A nanobody against toxin CcdB, swap by swap

A phenylalanine near the C-terminus of the bacterial toxin CcdB marks this binding site. It sits at the end of a helix, beside short strands and a polar loop, and the nanobody reviewed here meets it with both framework and CDR side chains. All structures and outcomes below reflect a computational prediction of the interface, and none is a laboratory measurement.

Target sequence: MGRYDVYANPEASERKQTPYFVDVQNDYIDALGTRVVVPLRRESVFGPRARNLNPAFTVGADNVVLDTAALGAVPLVDLRKAVANLRDERAAIQEALDTLFGAY

Starting nanobody: EVQLVESGGGLVQAGGSLRLFCAASGFTFSEYLMAWLRQAPGKRREWVAMILQNGTTAYADSVKDRFTISRDNAKNTVSLQMNSLKPEDTAIYFCAALLIEHGEPTKLLKHWGQGTQVTVSS

A model of the two together, with the target as the first chain:
Amino acid sequence: MGRYDVYANPEASERKQTPYFVDVQNDYIDALGTRVVVPLRRESVFGPRARNLNPAFTVGADNVVLDTAALGAVPLVDLRKAVANLRDERAAIQEALDTLFGAY
Amino acid sequence: EVQLVESGGGLVQAGGSLRLFCAASGFTFSEYLMAWLRQAPGKRREWVAMILQNGTTAYADSVKDRFTISRDNAKNTVSLQMNSLKPEDTAIYFCAALLIEHGEPTKLLKHWGQGTQVTVSS
């Protein structure tokens, strides 16, 4: 388990809109048993996006958008094996987090 | 009135430690995600650490394993313990508060303070 790992959404009823979560937490697992994740929304159902806040990626055959403003904690037990890793997109993810916290 | 006031900055030698504090008032502190950002001279403001309402933390790669963010909801404070400091950690450090309305992930309410200077000498 590591930062930028991509997990399938464990809630099947949500997968048409939100097929994945991306882990933006450090590799360290703390005593809370949770991970900070950001939802990856299916691009076809995501509304207007701000390019710096909501970068788009491809996971397998899916076109997805980082819904940075929806970041949250997910119990570790709900995260199965990673299906992809977005380390190559880390600059865009970092910029999205910078935008989330640092924009006027 | 919302206020975030950073303190604890200063001059420290490389390898040293500092602890920053942020005192918050004017909002329901326990409902907010808290973060530390920094801005080095000539560079863009960057996120360095966050702590969610439930205490879950995350860090930028550049400060992983050296910085620790914590919050005290009873005292309305957030702190940043900075260990093994390097000259590249030299920056103005800003405390930030972010509310993502429940059920409204695209709606943001954010506040940030005036910052505190950290200078790490080699």

Numbering runs sequentially along each chain and follows no antibody scheme. In the starting design, binder residues Leu33, Ala35, Leu37, Trp47, Met50 and Leu98 surround target Phe101. CDR2 stretches from target Val36, Gly72 and Ala73 to the polar Gln25 and Asn26, while binder Arg44, Asp61 and Lys64 form salt bridges with target Glu95, Arg3 and Asp27, respectively. Each trial modifies the incumbent, the best design so far, and its swaps are carried forward only if it outperforms that design.

Trial 1 combines Leu52Trp in CDR2 with Leu98Glu in CDR3. Leu52 rests against target Val36, Gly72 and Ala73, and Leu98 against target Leu100 and Phe101. The variant underperforms the incumbent in silico by a wide margin and has no reliable predicted pose. The indole may be too large, or the carboxylate too costly to bury among hydrophobic groups, but the pairing cannot separate the two.

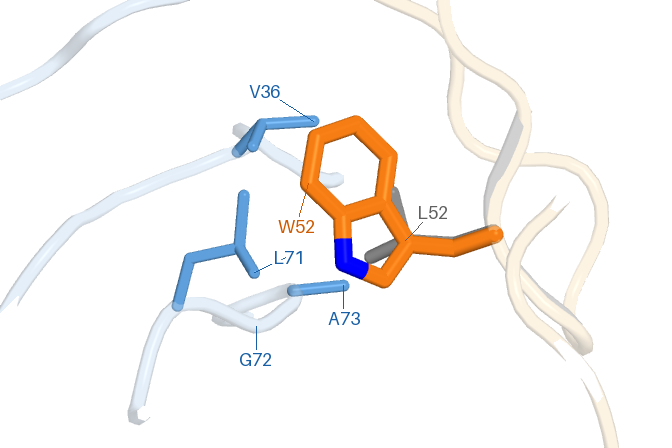
Leu52Trp is laid onto the earlier design's pose, with the old side chain gray, the new one orange and target Val36, Leu71, Gly72 and Ala73 blue. Throughout, dashed lines are the polar contacts of just the one model drawn; a bond that most other predictions lack is treated as absent in the text.

Trial 2 makes two CDR2 swaps, Thr56Tyr and Tyr59Asp. Thr56 hydrogen-bonds to target Thr34 and touches Val36, while Tyr59 lies against target Asn26 and has backbone hydrogen bonds with it and Arg3. This pair underperforms in silico, and its placement is uncertain. Either the bulk at 56 or the new charge at 59 could be responsible.

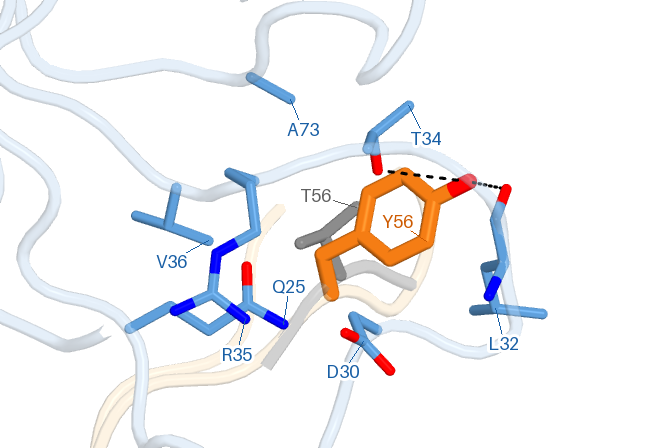
Thr56Tyr is shown with nearby target residues, including Leu32, Thr34 and Val36.

In trial 3, Tyr59Ile alone replaces the ring beside target Arg3 and Asn26. The result is level with the incumbent. Ile59 keeps the backbone bond to Arg3 and still touches Asn26, though it no longer bonds to it. Binder Ala58 and Lys64 lose their packing against the polar loop, and Met50 gains target Leu97. An aromatic ring seems dispensable here.

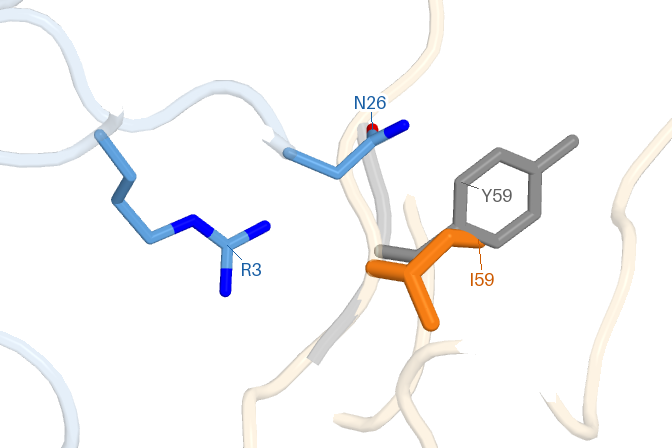
Tyr59Ile appears beside target Arg3 and Asn26.

Trial 4 pairs Thr56Phe, at the contact with target Thr34 and Val36, with Thr106Asp, at a CDR3 residue that only grazes target Ala69. In silico it underperforms heavily, leaving no dependable pose. Phenylalanine removes a hydrogen-bonding hydroxyl and, like the earlier tyrosine, may crowd position 56, although the aspartate could also contribute.

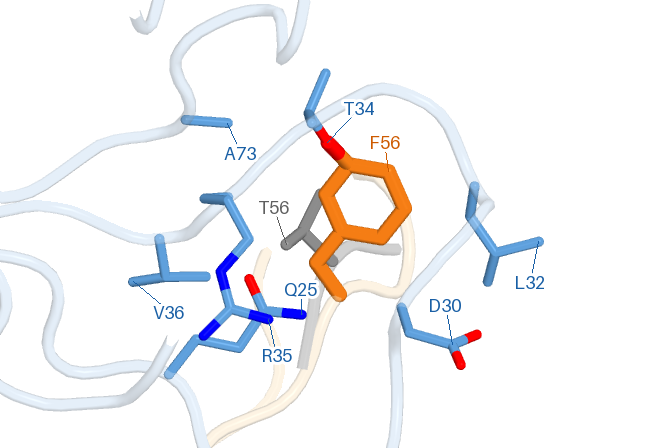
Thr56Phe is drawn among target residues including Thr34, Arg35 and Val36.

Trial 5 tests Ala96Thr at the base of CDR3, where the alanine has no consistent target contact. The variant ties with the incumbent. Thr96 brushes target Phe101 and binder Lys110 settles against that ring, but binder Thr57, Ala58 and Leu108 lose contacts with target Gln25, Val36 and Ala69. The gains and losses may cancel.

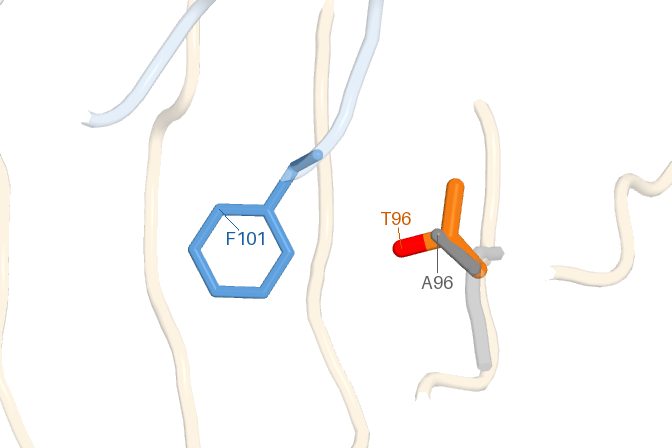
Ala96Thr is shown next to target Phe101.

Trial 6 brings Asn54Asp and Thr57Ala into CDR2. Asn54 lightly touches target Leu32, Thr34 and Ala73, and Thr57 has a backbone hydrogen bond with target Gln25. Performance is essentially unchanged. Asp54 skims only Ala73, while Ala57 retains the bond, as expected if it needs no particular side chain. Elsewhere, added packing accompanies the loss of binder Lys110's bond to target Leu100.

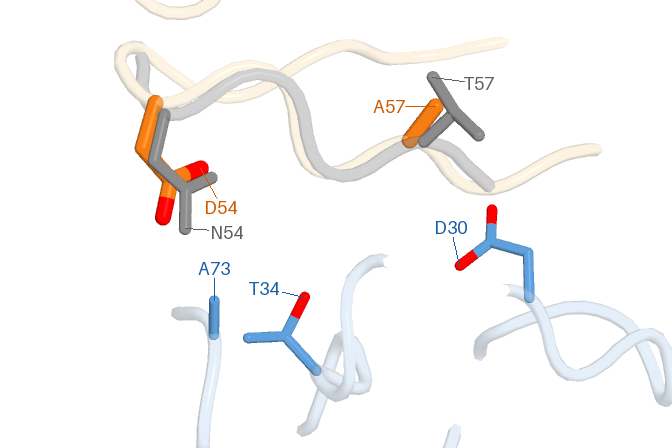
Thr57Ala and Asn54Asp appear with target Asp30, Thr34 and Ala73.

Trial 7 joins Met50Leu in CDR2 to Lys110Phe in CDR3. Met50 contacts target Leu71 and Phe101, and Lys110 donates a hydrogen bond to the backbone of target Leu100. The design underperforms in silico and cannot be placed with confidence. Branched leucine may fit less well than flexible methionine, or the phenylalanine may be a poor partner for the carbonyls at the helix end.

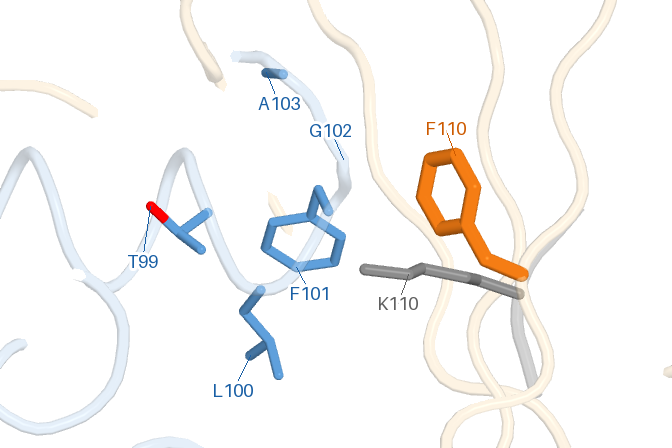
Lys110Phe is shown along the target stretch from Thr99 to Ala103.

Trial 8 makes the swap Ala58Thr, where the CDR2 alanine lies against target Gln25 and Val36. It comes out about even with the incumbent. Thr58 preserves those contacts and adds hydrogen bonds to the backbone of target Val24 and to Asn26. New polar bonds need not bring a net gain, perhaps because their partners must first give up water.

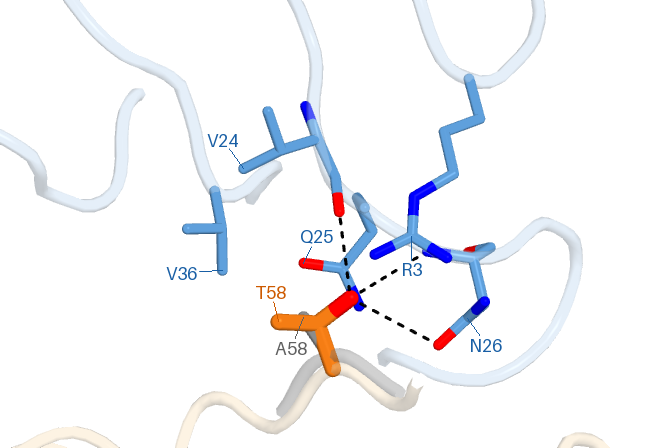
Ala58Thr is drawn with target Arg3, Val24, Gln25, Asn26 and Val36.

Trial 9 removes two hydroxyls through Thr56Val and Tyr59Phe, at residues facing target Thr34 and Val36, and Arg3 and Asn26, respectively. The variant matches the incumbent. Val56 loses the bond to Thr34 but still meets Val36, and Phe59 reproduces the tyrosine's contacts. Neither hydroxyl appears essential, which makes size the likelier concern at 56.

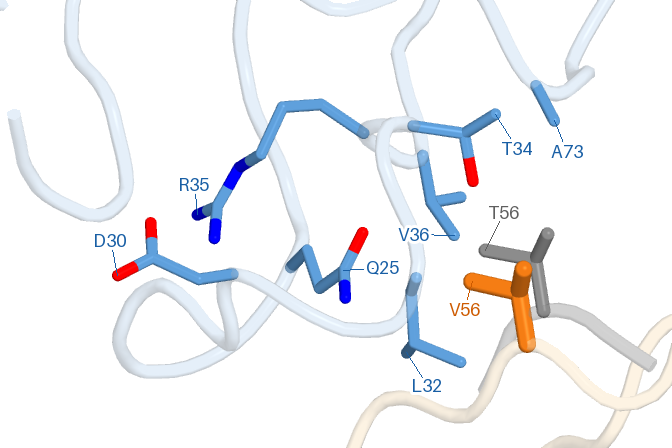
Thr56Val appears with its target neighbors, among them Thr34 and Val36.

Trial 10 applies Leu33Gly to a CDR1 side chain that leans on target Phe101. It underperforms sharply in silico, with no trustworthy pose. Glycine probably leaves a gap in the hydrophobic wall around the ring and may also loosen the binder's backbone.

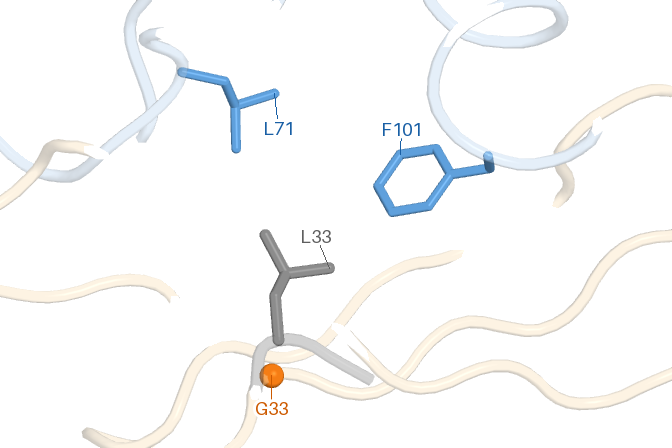
Leu33Gly is shown facing target Leu71 and Phe101.

Trial 11 couples Ala35Glu in CDR1 with Tyr59Phe. Ala35 touches target Phe101, and Tyr59 adjoins target Arg3 and Asn26. The combination greatly underperforms in silico, and no pose is well supported. Since Phe59 is tolerated in trial 9, suspicion falls on the glutamate, which would force a larger, charged group against the target's ring.

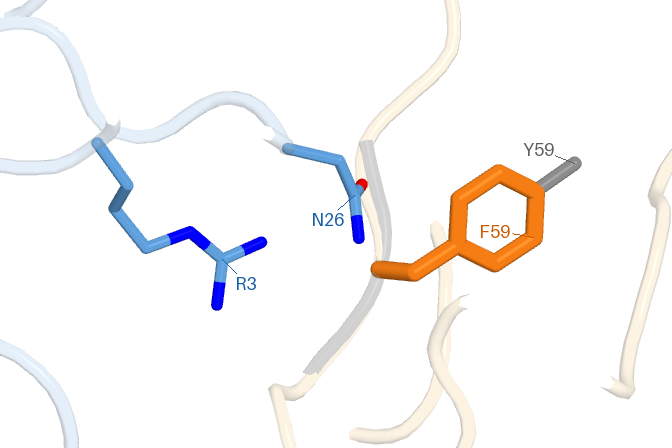
Tyr59Phe is laid onto the earlier design's pose beside target Arg3 and Asn26.

In trial 12, Leu52Ser shortens the side chain covering target Val36, Gly72 and Ala73. The variant underperforms by a large margin in silico and lacks a reliable pose. A small polar residue presumably cannot replace leucine's coverage of this nonpolar patch.

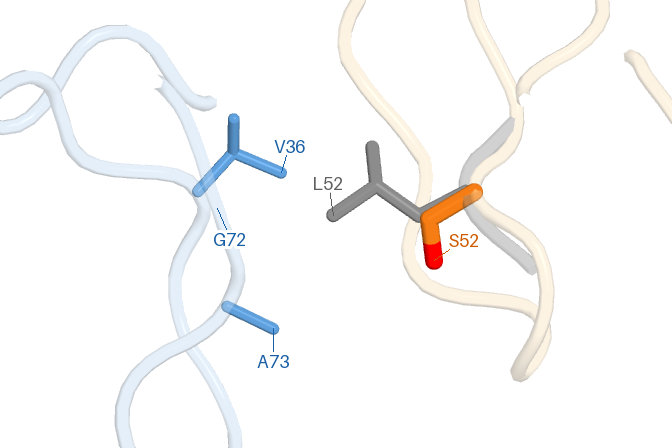
Leu52Ser is laid onto the earlier design's pose near target Val36, Gly72 and Ala73.

Trial 13 alters CDR3 with Pro105Phe and Lys110Met. Pro105 grazes target Ala69, and Lys110 bonds to the backbone of target Leu100. The outcome is a draw. Phe105 finds no lasting contact, while Met110 gives up the hydrogen bond and lies against target Phe101. Lysine thus seems replaceable, possibly because packing compensates.

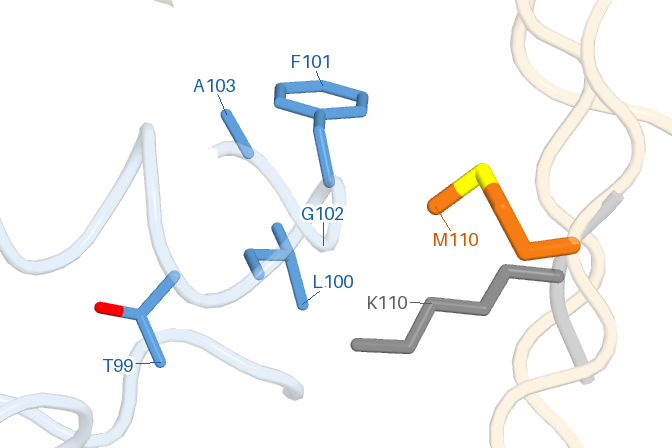
Lys110Met is drawn beside target Thr99 through Ala103.

Trial 14 tries Leu52Tyr at the contact with target Val36, Gly72 and Ala73. In silico it underperforms severely, and its position on the target is unresolved. Taken with the serine and tryptophan variants, this suggests a patch that needs hydrophobic cover but has little room for a ring.

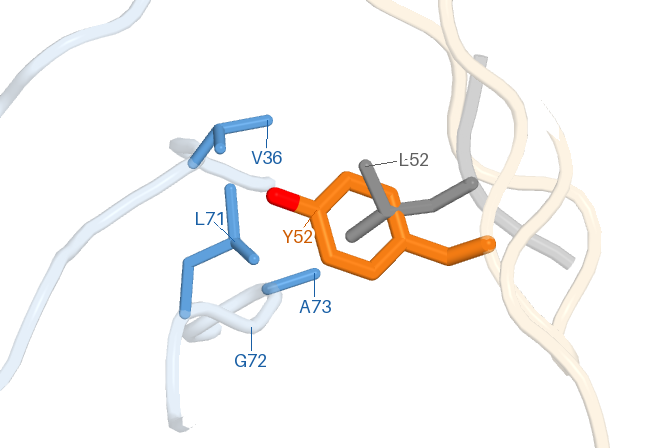
Leu52Tyr is shown with target Val36, Leu71, Gly72 and Ala73.

Trial 15 introduces Met50Tyr, where the methionine meets target Leu71 and Phe101. This swap strongly underperforms in silico and yields no convincing pose. A rigid ring probably cannot follow methionine's path through the space, a reading also consistent with the leucine variant in trial 7.

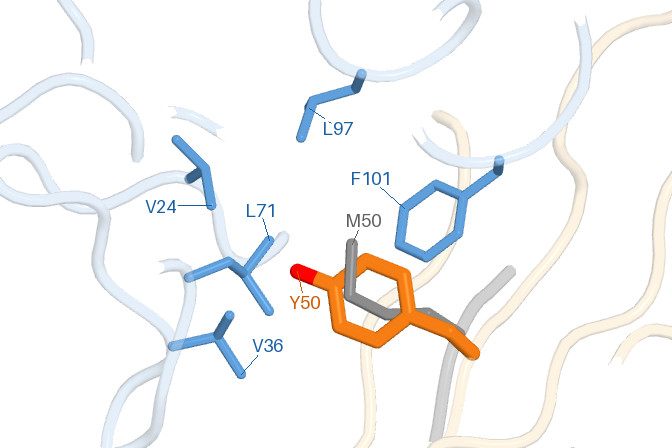
Met50Tyr appears among target Val24, Val36, Leu71, Leu97 and Phe101.

Trial 16 tests Tyr59Gln, at the residue with backbone bonds to target Arg3 and Asn26. It outperforms the incumbent in silico and takes its place. Gln59 keeps both bonds and the packing against Asn26, while binder Lys64 loses its own contact with Asn26. These contacts do not explain the gain, since phenylalanine makes the same ones in a variant that only ties.

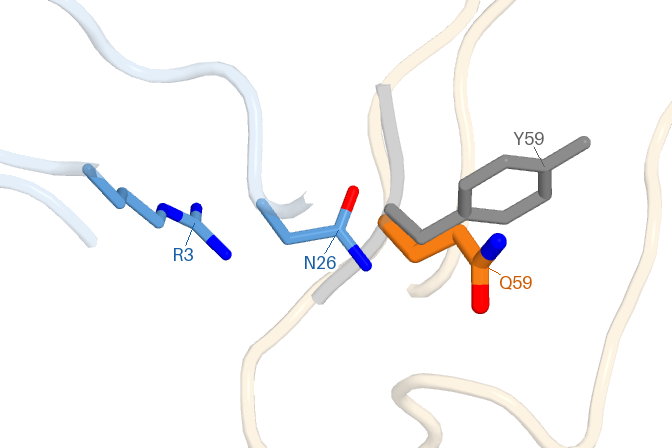
Tyr59Gln is shown alongside target Arg3 and Asn26.

Trial 17 adds Thr56Ser and Thr57Phe to the Gln59 design. There, Thr56 bonds to target Thr34 and touches Val36, while Thr57 only skims target Gln25 and Val36. The pair outperforms in silico, and both swaps are carried forward. Ser56 keeps the Thr34 bond without the Val36 contact. Phe57 makes a backbone bond to Gln25 and rests against target Tyr28. The ring may help by covering more of that loop, though neither swap is tested alone.

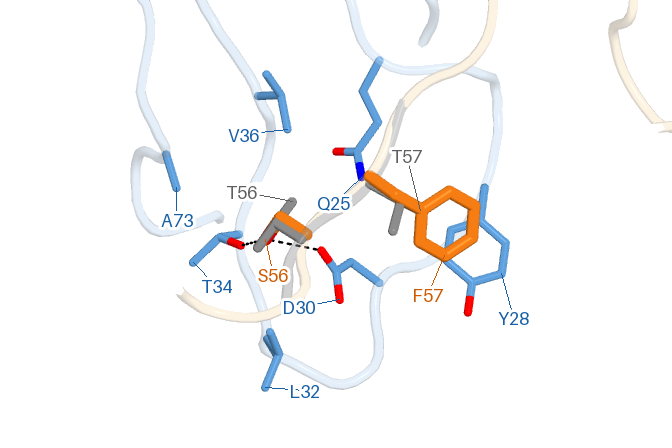
Thr56Ser and Thr57Phe are drawn with target residues including Gln25, Tyr28, Thr34 and Val36.

Trial 18 changes the same positions with Ser56His and Phe57Glu, replacing the serine bonded to target Thr34 and the phenylalanine at target Gln25 and Tyr28. The variant underperforms the incumbent by far in silico. His56 bonds to Thr34 and contacts it along with Leu32 and Val36, but Glu57 hardly reaches Gln25 and Asn26. Binder Leu52 loses target Ala73, although Lys64 regains its salt bridge with target Asp27. The loss of the ring at 57 may be costly, or histidine may nudge CDR2 out of place.

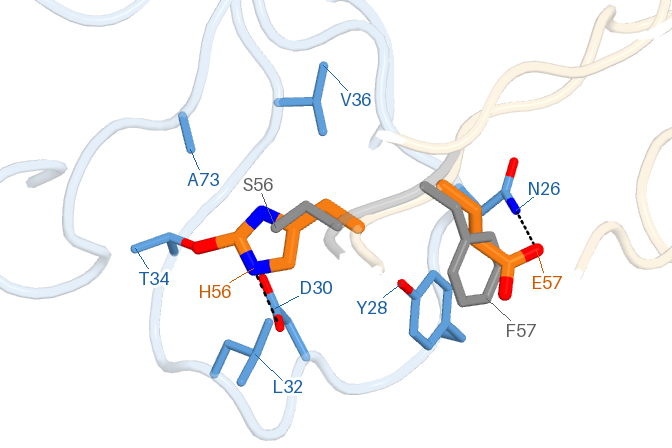
Ser56His and Phe57Glu appear with target residues including Asn26, Tyr28, Leu32 and Thr34.

Trial 19 makes the swaps Leu33Ile and Leu108Ile. In the incumbent, Leu33 contacts target Leu71 and Phe101, and Leu108 in CDR3 contacts target Ala69. This design outperforms in silico and becomes the incumbent. Ile33 retains only Phe101, Ile108 lightly touches target Ala69 and Leu100, and binder Trp112 gains contact with target Ala103. Shifting the side-chain branches may let the target's tail settle differently, but the credit cannot be divided.

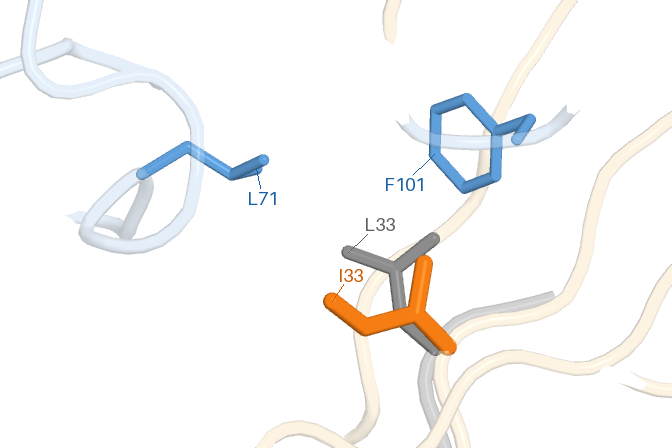
Leu33Ile is shown near target Leu71 and Phe101.

The best design overall carries Leu33Ile, Thr56Ser, Thr57Phe, Tyr59Gln and Leu108Ile. It far outperforms the start in silico, and its interface is predicted with confidence.

Final nanobody: EVQLVESGGGLVQAGGSLRLFCAASGFTFSEYIMAWLRQAPGKRREWVAMILQNGSFAQADSVKDRFTISRDNAKNTVSLQMNSLKPEDTAIYFCAALLIEHGEPTKILKHWGQGTQVTVSS

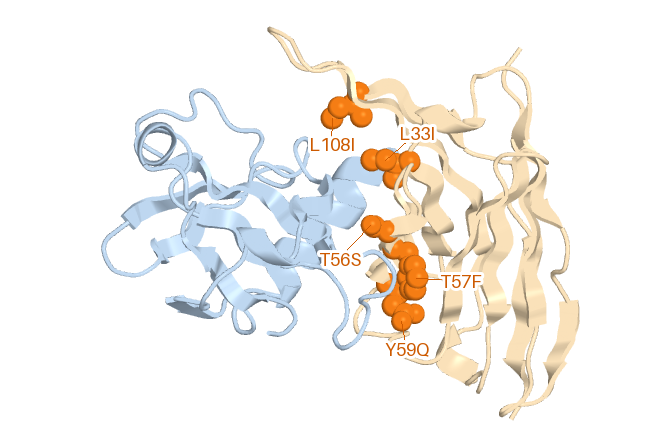
The whole final complex is shown with the target pale blue, the binder pale orange and the side chains that differ from the start as orange spheres.

Above all, the predictions favor a close-fitting hydrophobic pocket for target Phe101, built here from binder Ile33, Ala35, Leu37, Trp47, Met50 and Leu98. They prefer a branched aliphatic residue at 33, flexible methionine at 50 and, next door, leucine at 52 to cover target Val36 and Leu71 through Ala73. At the rim, binder Lys110 and Trp112 bond to the target's C-terminal backbone, and Arg44 and Asp61 pair with target Glu95 and Arg3. Of those rim residues only Lys110 is varied, and methionine is tolerated there.

Along CDR2, the predictions favor a small residue at 56, phenylalanine at 57 and glutamine at 59, with backbone bonds to target Arg3, Gln25 and Asn26 preserved. Phe57 meets target Ile29 in the final model and Tyr28 earlier, so its exact partner is uncertain. The clearest things to avoid are glycine at 33, tyrosine at 50, and serine or tyrosine at 52. On the weaker evidence of paired swaps, the predictions also disfavor rings at 56, glutamate at 57, aspartate at 59, and acidic side chains at 35 or 98, where they would face target Phe101.